# Redesigning a minibinder against ribosomal protein L25, round by round

The target was 50S ribosomal protein L25 from Clostridium, a protein that in bacteria binds 5S ribosomal RNA; the chain used may be one domain of it. The binder was a 65-residue minibinder. Every structure and every verdict below came out of computed prediction; nothing was measured at the bench.

Target sequence: MKNLDIQKRKGACHHEAKKIRREGKVPGVFYGNNIKSFNFEVGELELNDCISNGGRNAIVNVSMEGENHKAIIKEIQRDPINRRVIHVDLEDIDNKKEVTANIPVKFVGRENLAKSGAVLQREKDTVKVRGAAESLPRSLEVDVSKARRREVIKVANLEVASELTVLDEAQTLLGSIKFEKKLAKGSNEI

Starting binder sequence: MLVFLREALRNGEPALFRFNNRRYAVEGGRLYRLRAESLSPVLREMSDREIEELLREYERAAARQ

Predicted structure:
Amino acid sequence: MKNLDIQKRKGACHHEAKKIRREGKVPGVFYGNNIKSFNFEVGELELNDCISNGGRNAIVNVSMEGENHKAIIKEIQRDPINRRVIHVDLEDIDNKKEVTANIPVKFVGRENLAKSGAVLQREKDTVKVRGAAESLPRSLEVDVSKARRREVIKVANLEVASELTVLDEAQTLLGSIKFEKKLAKGSNEI
Amino acid sequence: MLVFLREALRNGEPALFRFNNRRYAVEGGRLYRLRAESLSPVLREMSDREIEELLREYERAAARQ
Repeated sequence: MKNLDIQKRKGACHHEAKKIRREGKVPGVFYGNNIKSFNFEVGELELNDCISNGGRNAIVNVSMEGENHKAIIKEIQRDPINRRVIHVDLEDIDNKKEVTANIPVKFVGRENLAKSGAVLQREKDTVKVRGAAESLPRSLEVDVSKARRREVIKVANLEVASELTVLDEAQTLLGSIKFEKKLAKGSNEI
Repeated sequence: MLVFLREALRNGEPALFRFNNRRYAVEGGRLYRLRAESLSPVLREMSDREIEELLREYERAAARQ
């Protein structure tokens, strides 16, 4: 579990956020059920180290003004051009048995699709999952190696460990199998 | 998990979970059992009797812990 030293700040205005980023820091918000939310700043290199080691939902020890809090990274916003983190949301989890996070979906076995001229069209990149913080996976895998023509992949396809709960509707689409050619064709292409 | 399941059924929030090697989904305040199909699982809505049995199974499991 990595450490983040954060510094509380008064405003969240757009102009202050630009100044913070120019100083090599990332603006953010810290919140929890029993905490009034507040704005903070944190070193960009320190934050990036946490994300690299724990992923987009890393569990971190937040240090502020001599106090420590266990927190989860709930959201990361990135500049679409330079890919630098421009904002981060942290949620306090000190007294929570379970937490909620958006977990990436990883499609495995896509090599077999390419051999048959099919591709996976992704519809949703993450699913919302509840569980103990230490039990949250970095990703949930879906094996598409045996997927067939016109098959869809839904939340219901996820193999979920007994200690986890998925909080999205089972019928929600995650992806679909498409052929590189047009799909409106003769009898055998559907 | 029992408290969460009762809440999900009451408030209509979705959940997909596993218990005793069976997979279940809550959607719209209704409980479904997932039938074993690999890439196209089918949701079968559970009867009130089946739901009460599942809740009793959870209660027994919780009491053993």

The site lay toward the target's C-terminal end. It combined a strand (Val152 to Lys154), a short helical stretch (Val155 to Asn157) and a long loop running from Leu158 to Gln171, with Arg130 on a neighboring strand and Ala147 and Glu151 at the edge. The surface was mixed: nonpolar side chains such as Val155, Val166 and Leu167 sat among acidic ones such as Glu159, Asp168 and Glu169.

In the starting model, the binder's Phe4, on its first helix, covered the target's Arg130, Thr165 and Leu167. Leu16, on the first strand, lay against Val155 and Val166 and paired backbone to backbone with Val166. Arg23, on the second strand, used its side chain to hydrogen-bond the backbone of Ala156 and Leu158. Leu39, in a loop, touched Ala147 and Glu151, while its backbone hydrogen-bonded Asn157.

Each round started from the best design so far, called the reference.

## 1. p.Leu43Phe

Leu43 sat on the binder's fourth strand, where it rested against the target's Ala170 and Gln171. The mutation put a larger, aromatic side chain there.

Modeling suggested that, upon p.Leu43Phe, the binder lost affinity for the target. The complex was not placed confidently enough to read the contacts of Phe43, so the cause stayed open. The starting design remained the reference.

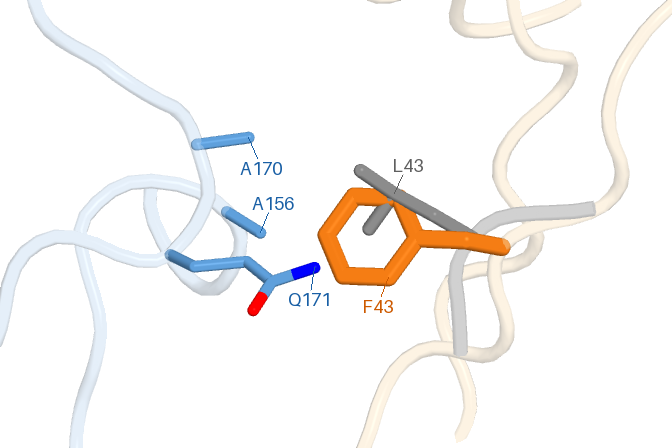
Close-up of p.Leu43Phe, with the target's Ala156, Ala170 and Gln171 drawn. Dashes in these pictures mark polar contacts in a single prediction; only those that persist from model to model count as bonds in the text.

## 2. p.Arg18His

Arg18, on the binder's first strand, only grazed the target's Val160 and Ser162. Histidine is shorter and usually carries less positive charge.

Per the model, p.Arg18His probably did not alter affinity for the target. His18 settled against Ser162, while elsewhere Pro14 let go of Leu167 and Arg23 lost its hydrogen bond to the backbone of Leu158. The new contact may have offset those losses. The reference did not change.

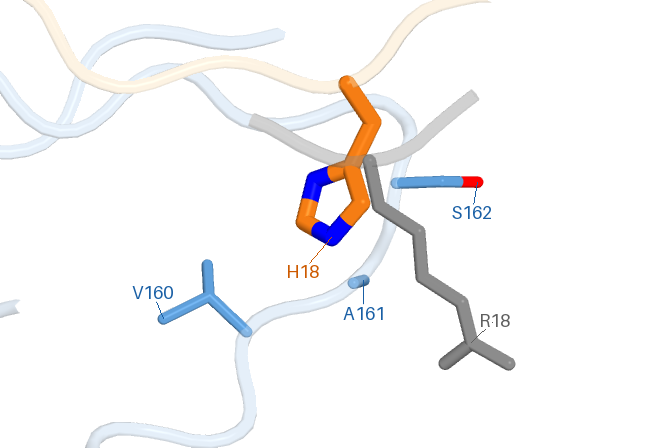
Close-up of p.Arg18His, with the target's Val160, Ala161 and Ser162 drawn.

## 3. p.Leu34Arg

Leu34, on the binder's third strand, lay against the target's Ala156. The mutation replaced a nonpolar side chain with a long, positively charged one.

p.Leu34Arg yielded a binder that, compared to the reference, was predicted to grip the target far less firmly. No trustworthy placement came back, so the contacts of Arg34 could not be read. A likely reason is that a charged group was a poor match for the small, nonpolar Ala156. The reference stayed as it was.

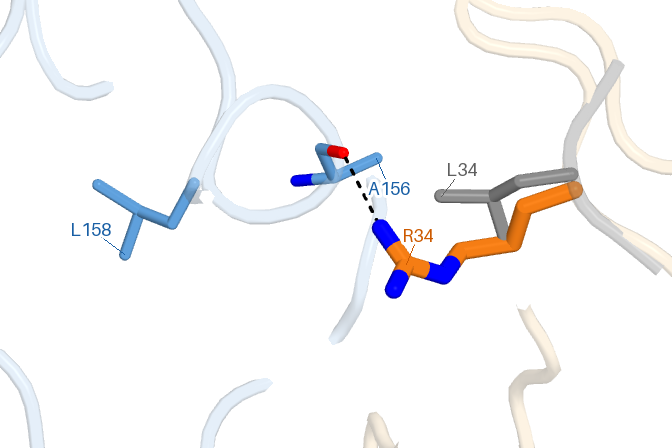
Close-up of p.Leu34Arg, with the target's Ala156 and Leu158 drawn.

## 4. p.Leu16Val

Leu16, on the first strand, touched the target's Val155 and Val166 and shared a backbone pairing with Val166. Valine is also nonpolar, but smaller.

The binder bearing p.Leu16Val was predicted to stick to the target about as well as the reference. Val16 kept the backbone pairing and now rested on Ala170 instead of the two valines; Pro14 also lost Leu167. The preserved pairing and nonpolar character probably helped keep the two level. The reference was not replaced.

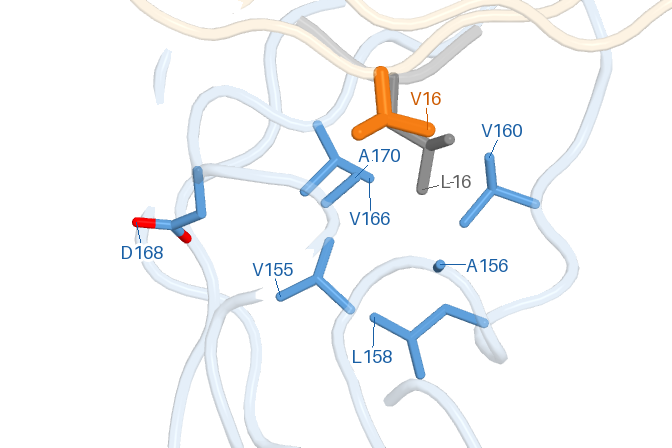
Close-up of p.Leu16Val, with the target's Val155, Ala156, Leu158, Val160, Val166, Asp168 and Ala170 drawn.

## 5. p.Ala15Gly

Ala15, at the start of the first strand, made only slight contact with the target's Thr165, Val166 and Leu167. The mutation removed its single methyl group.

Modeling suggested that, upon p.Ala15Gly, the binder retained its affinity for the target. Gly15 still brushed Thr165 and Val166, and now Asp168. Pro14 lost its contact with Leu167, and Glu27 its contact with Glu169. So small a side chain probably had little to contribute in the first place. The reference held.

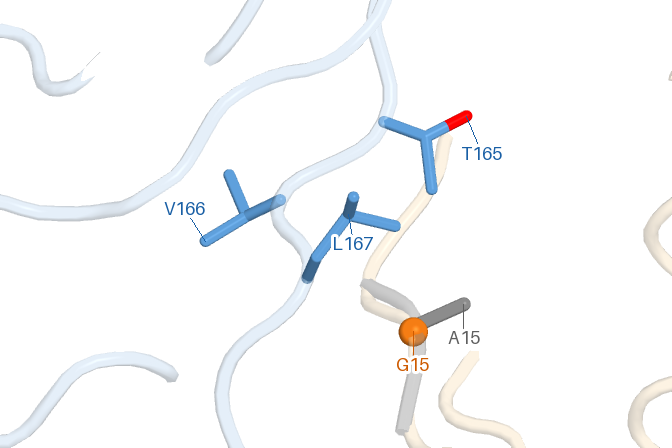
Close-up of p.Ala15Gly, with the target's Thr165, Val166 and Leu167 drawn.

## 6. p.Ala36Leu

Ala36, on the binder's third strand, had no steady contact with the target. Leucine extended the side chain while keeping it nonpolar.

Per the model, p.Ala36Leu probably boosted affinity for the target, and by a large margin. Leu36 reached Ala156, and Pro41 came to rest on Lys154, though Pro14 lost Leu167 and Leu43 lost Gln171. The likely gain was extra nonpolar surface covering Ala156. This design became the new reference, with Leu36 carried forward.

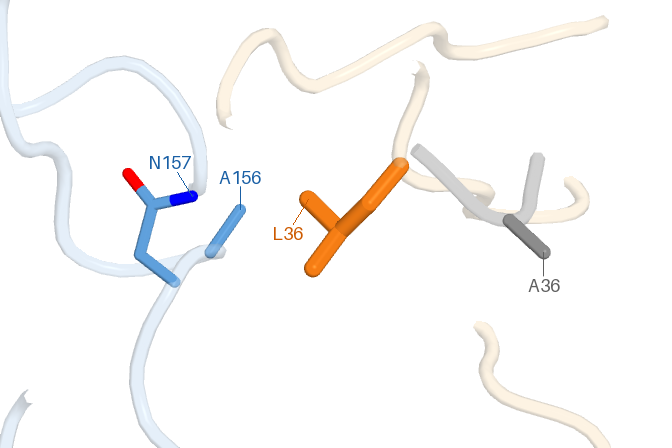
Close-up of p.Ala36Leu, with the target's Ala156 and Asn157 drawn.

## 7. p.Arg23Ile

Arg23, on the second strand, hydrogen-bonded the backbone of the target's Ala156 through its side chain. Isoleucine is nonpolar and cannot form such a bond.

p.Arg23Ile yielded a binder that was predicted to grip the target far less firmly than the reference. The model gave no dependable view of Ile23 at the interface. Losing the side chain's hydrogen bond is the probable reason. The Leu36 design stayed the reference.

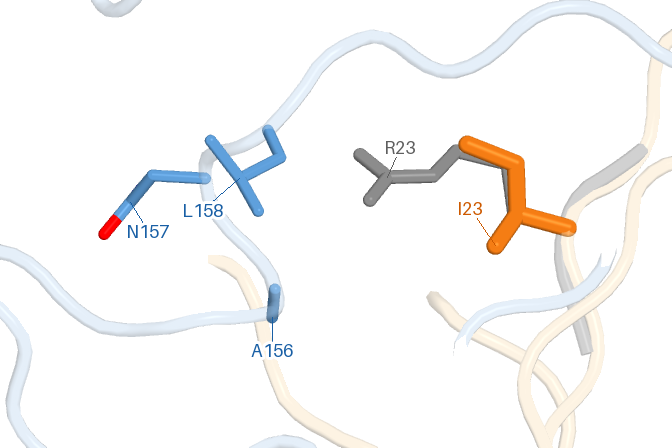
Close-up of p.Arg23Ile, with the variant laid onto the earlier design's pose and the target's Ala156, Asn157 and Leu158 drawn.

## 8. p.Phe4Leu, p.Ala15Ser and p.Phe17Leu

Three mutations came together. Phe4, on the first helix, covered the target's Arg130, Thr165 and Leu167. On the first strand, Ala15 grazed Thr165 and Val166, and Phe17 grazed Leu164 and Thr165.

The binder bearing all three was predicted to stick to the target far worse than the reference. None of the new side chains could be placed with confidence. Two aromatic rings were lost at once, which may have mattered, but the round could not say which mutation did the harm. The reference was kept.

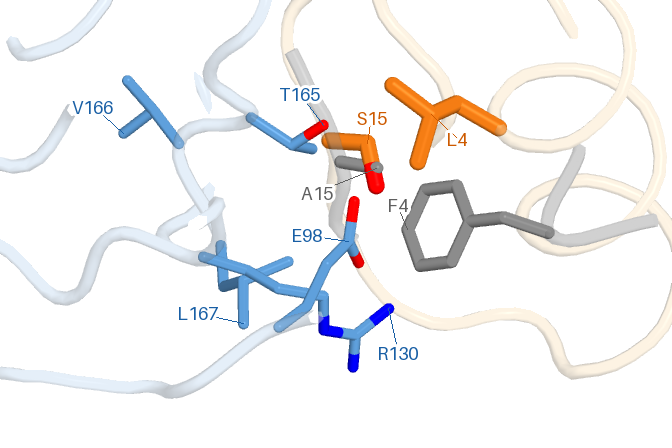
Close-up of p.Phe4Leu and p.Ala15Ser, with the target's Glu98, Arg130, Thr165, Val166 and Leu167 drawn.

## 9. p.Phe4Gln, p.Leu16Tyr and p.Leu36Asn

This round also joined three mutations. Phe4 covered the target's Arg130, Thr165 and Leu167; Leu16 touched Val155, Val166 and Ala170 and paired with the backbone of Val166; Leu36 lay against Ala156.

Modeling suggested that, upon these three mutations, the binder lost much of its affinity for the target. Gln4 hydrogen-bonded Glu98 and kept Arg130, but gave up Thr165 and Leu167. Asn36 held no steady contact. Tyr16, by contrast, kept the backbone pairing, spread over Val155, Ala156, Val160, Val166 and Ala170, and hydrogen-bonded the backbone of Ala156 and Leu158. The losses at positions 4 and 36 may have outweighed those gains, though the mutations were not tested apart here. The reference stood.

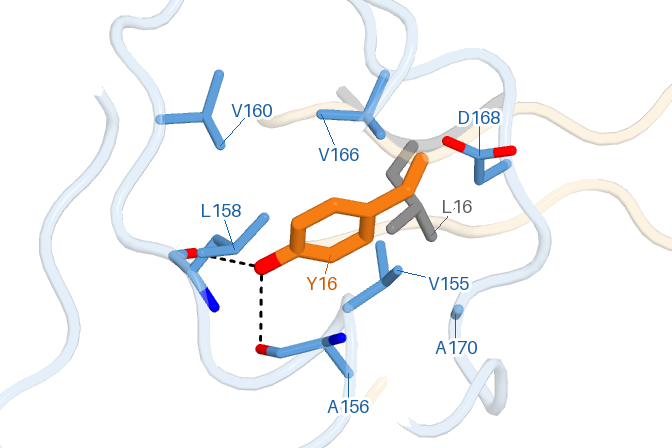
Close-up of p.Leu16Tyr, with the target's Val155, Ala156, Leu158, Val160, Val166, Asp168 and Ala170 drawn.

## 10. p.Phe4Lys

Phe4 was changed alone. Its ring covered the target's Arg130, Thr165 and Leu167; lysine brought a flexible, positively charged chain.

Per the model, p.Phe4Lys probably lowered affinity for the target sharply. Lys4 formed a salt bridge with Glu98, but it also sat near the like-charged Arg130 and no longer covered Thr165 or Leu167. The salt bridge probably did not repay the lost nonpolar contact and the added repulsion. The reference remained in place.

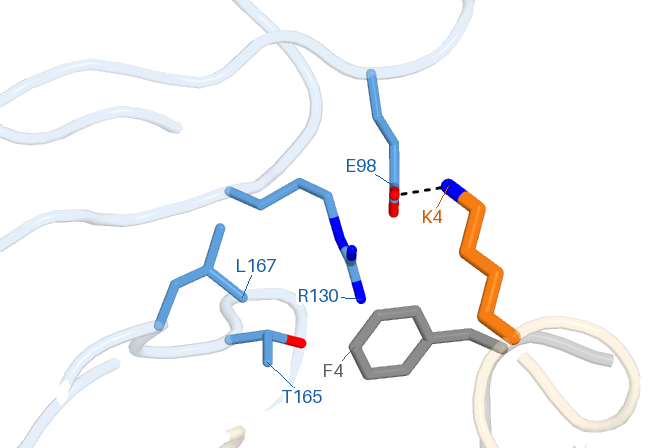
Close-up of p.Phe4Lys, with the target's Glu98, Arg130, Thr165 and Leu167 drawn.

## 11. p.Phe4Tyr

The same helix position next received tyrosine, which keeps the aromatic ring and adds a hydroxyl group. Phe4 had been resting on the target's Arg130, Thr165 and Leu167.

p.Phe4Tyr yielded a binder that, compared to the reference, was predicted to grip the target far less firmly. Tyr4 touched Glu98 and Arg130 but lost Thr165 and Leu167, as Gln4 and Lys4 had. That shared loss is a plausible reason, and it suggests an aromatic ring alone was not enough. The reference was unchanged.

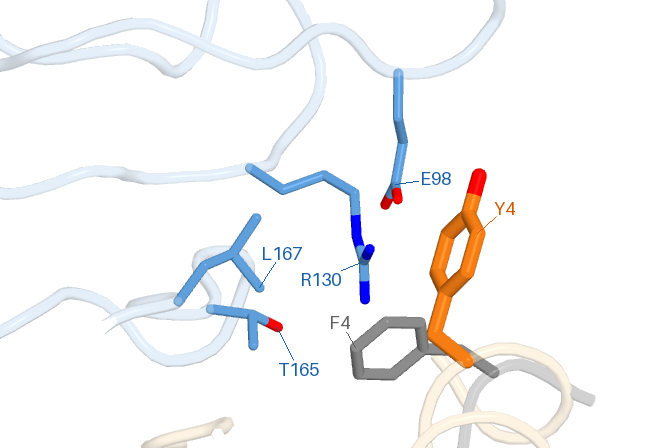
Close-up of p.Phe4Tyr, with the target's Glu98, Arg130, Thr165 and Leu167 drawn.

## 12. p.Leu16Phe

Leu16 lay against the target's Val155, Val166 and Ala170 and paired with the backbone of Val166. Phenylalanine offered a larger, fully nonpolar side chain.

The binder bearing p.Leu16Phe was predicted to stick to the target better than the reference. Phe16 kept every earlier contact, including the backbone pairing, and added Ala156 and Val160. Nearby, Arg18 gained a salt bridge with Glu159, while Leu34 lost its contact with Ala156. The wider nonpolar coverage probably helped. This design became the reference, now carrying Phe16 and Leu36.

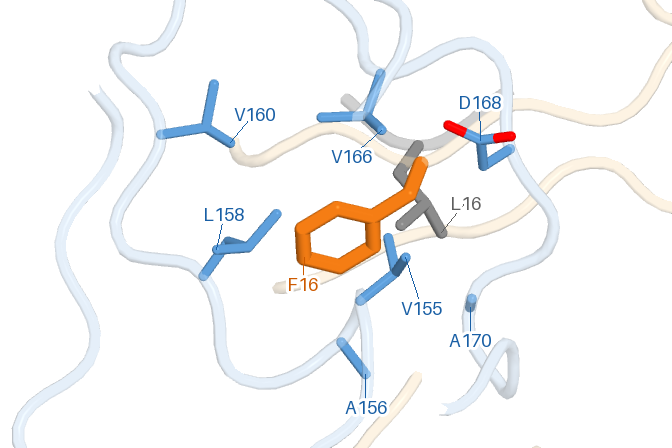
Close-up of p.Leu16Phe, with the target's Val155, Ala156, Leu158, Val160, Val166, Asp168 and Ala170 drawn.

## 13. p.Val3Arg

Val3, on the first helix, had no steady contact with the target. The mutation swapped a small nonpolar side chain for a long, charged one.

Modeling suggested that, upon p.Val3Arg, the binder retained its affinity for the target. Arg3 made no steady contact either, which fits a position away from the interface. The reference was carried on unchanged.

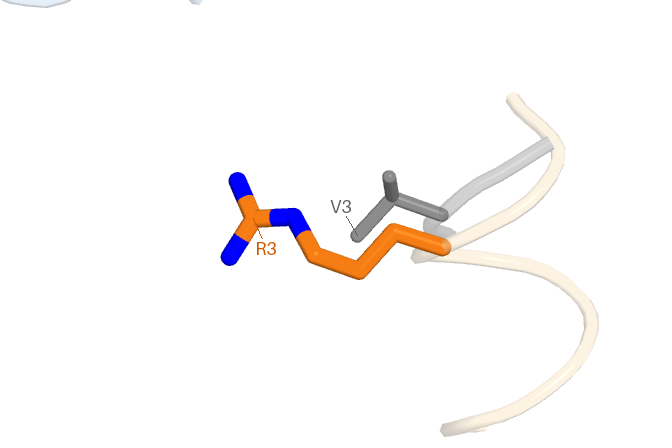
Close-up of p.Val3Arg, with no target residue close enough to be drawn.

## 14. p.Phe19Ser

Phe19, on the first strand, likewise lacked steady contact with the target. Serine is much smaller and polar.

Per the model, p.Phe19Ser probably lowered affinity for the target. Ser19 made no steady contact, so the interface did not explain the drop. Phe19 may instead have supported the binder's own fold, but that is only a guess. The reference stayed put.

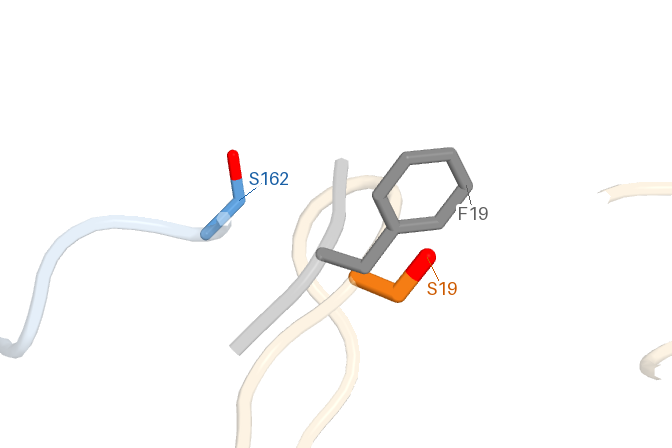
Close-up of p.Phe19Ser, with the target's Ser162 drawn.

## 15. p.Leu36Ile

Leu36, on the third strand, now made light contact with the target's Ala156 and Asn157. Isoleucine is equally nonpolar and similar in size, but branches closer to the backbone.

p.Leu36Ile yielded a binder that was predicted to grip the target far less firmly than the reference. Ile36 brushed the same two residues. Elsewhere, Phe16 lost Val160 and Ser38 lost a hydrogen bond to Glu151. These modest changes did not fully account for so large a drop. The reference was retained.

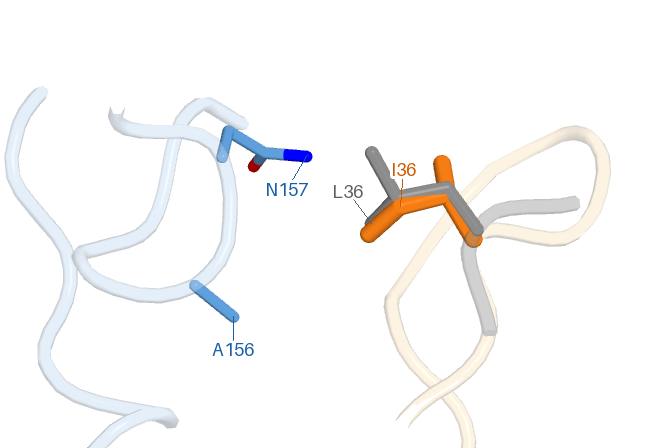
Close-up of p.Leu36Ile, with the target's Ala156 and Asn157 drawn.

## 16. p.Phe19Leu

Position 19 was revisited, this time with a nonpolar replacement. Phe19 still had no steady contact with the target.

The binder bearing p.Phe19Leu was predicted to stick to the target worse than the reference. Leu19 grazed Ser162, a slight addition that left the result unexplained. The reference kept Phe19.

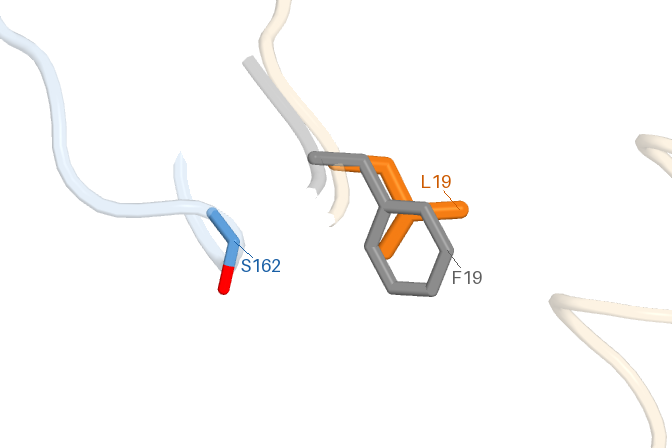
Close-up of p.Phe19Leu, with the target's Ser162 drawn.

## 17. p.Arg18Ile, p.Leu34Val and p.Leu43Phe

Three mutations were combined. Arg18 lay along the target's Glu159 and Val160, with a salt bridge to Glu159 and a side-chain hydrogen bond to the backbone of Val160. Leu34 grazed Ala156 and Ala170, and Leu43 rested on Gln171.

Modeling suggested that, upon these mutations, the binder gained affinity for the target. Ile18 gave up the polar bonds but still covered Glu159 and Val160. Val34 only grazed Ala156, while Phe43 touched both Ala170 and Gln171. Arg23 also regained its bond to the backbone of Leu158. Added nonpolar contact at position 43 may have contributed, but the credit could not be divided among the three. All were carried into the new reference.

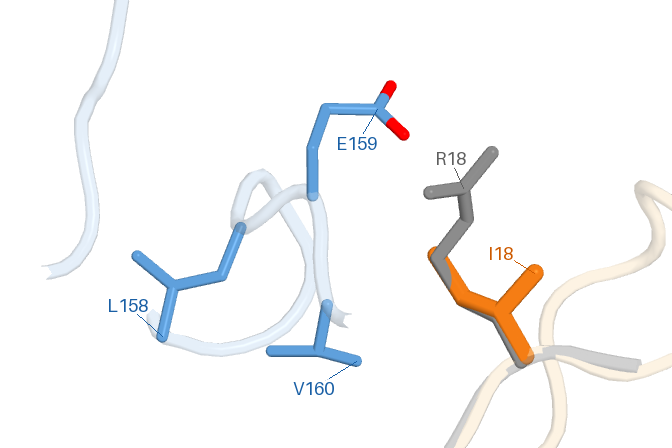
Close-up of p.Arg18Ile, with the target's Leu158, Glu159 and Val160 drawn.

## 18. p.Pro14Leu

Pro14, in the loop before the first strand, rested on the target's Asp168 and Glu169. Leucine is nonpolar too, but lacks proline's rigid ring.

Per the model, p.Pro14Leu probably lowered affinity for the target sharply. Leu14 held no steady contact, and the whole binder shifted its predicted position. Losing proline's rigidity may have played a part, although the contacts alone could not show it. The reference from the previous round was kept.

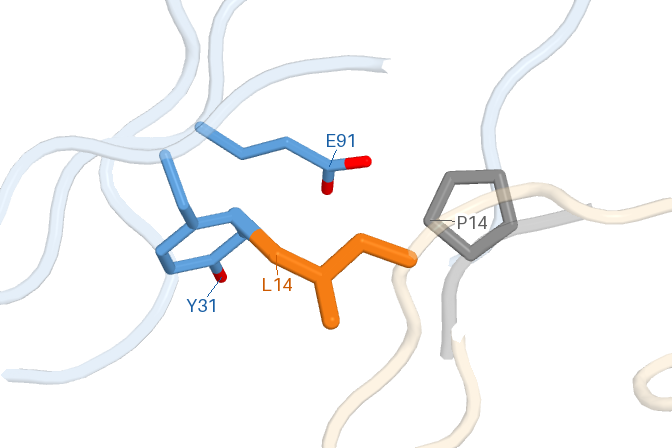
Close-up of p.Pro14Leu, with the old binder laid onto the new pose and the target's Tyr31 and Glu91 drawn.

## The final design

The best design overall was the one from round 17. It carried p.Leu16Phe, p.Arg18Ile, p.Leu34Val, p.Ala36Leu and p.Leu43Phe, and was predicted to bind far better than the starting binder.

Final binder sequence: MLVFLREALRNGEPAFFIFNNRRYAVEGGRLYRVRLESLSPVFREMSDREIEELLREYERAAARQ

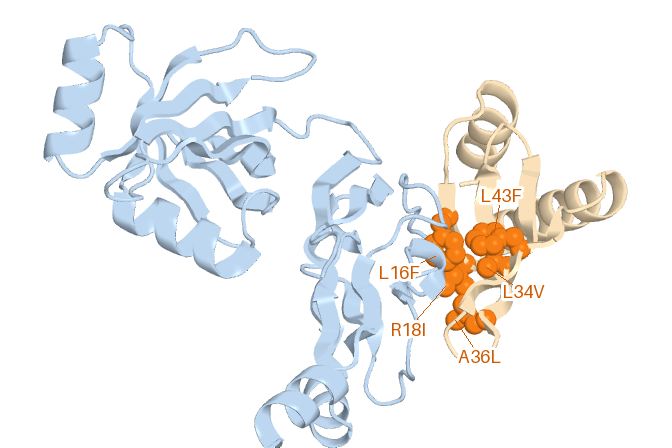
The whole final complex, with the target in pale blue, the binder in pale orange and the side chains that differ from the start as orange spheres.

## What this target wants from a binder

The predictions favored a mostly nonpolar face with a few well-placed polar contacts. At position 4 they favored phenylalanine, covering the target's Arg130, Thr165 and Leu167. Lysine and tyrosine each cost much on their own; leucine and glutamine appeared only in losing combinations.

At position 16, a nonpolar side chain that preserved the backbone pairing with Val166 served well. Valine matched leucine, and phenylalanine did better by covering more of the surface around Val155, Ala156 and Val160. Position 36 favored leucine over both alanine and isoleucine, so shape seemed to count there as well as polarity.

Arg23 was worth keeping for its side-chain bonds to the target's backbone at Ala156 and Leu158. Pro14 was also best left alone, as was Phe19, though its role remained unexplained.

Other positions call for more caution. Arginine at position 34 was predicted to be harmful, while valine there was accepted as part of a winning trio. Phenylalanine at position 43 lowered predicted affinity in the starting design, yet belonged to that same trio, so its value may depend on its surroundings. Isoleucine at position 18 was never tested alone. Positions 3 and 15 tolerated the single changes tried, and offered little to gain.

Overall, the predictions advised against trading nonpolar cover near Thr165 and Leu167 for a new bond to Glu98, against placing a charge beside Ala156, and against giving up Arg23's hydrogen bonds.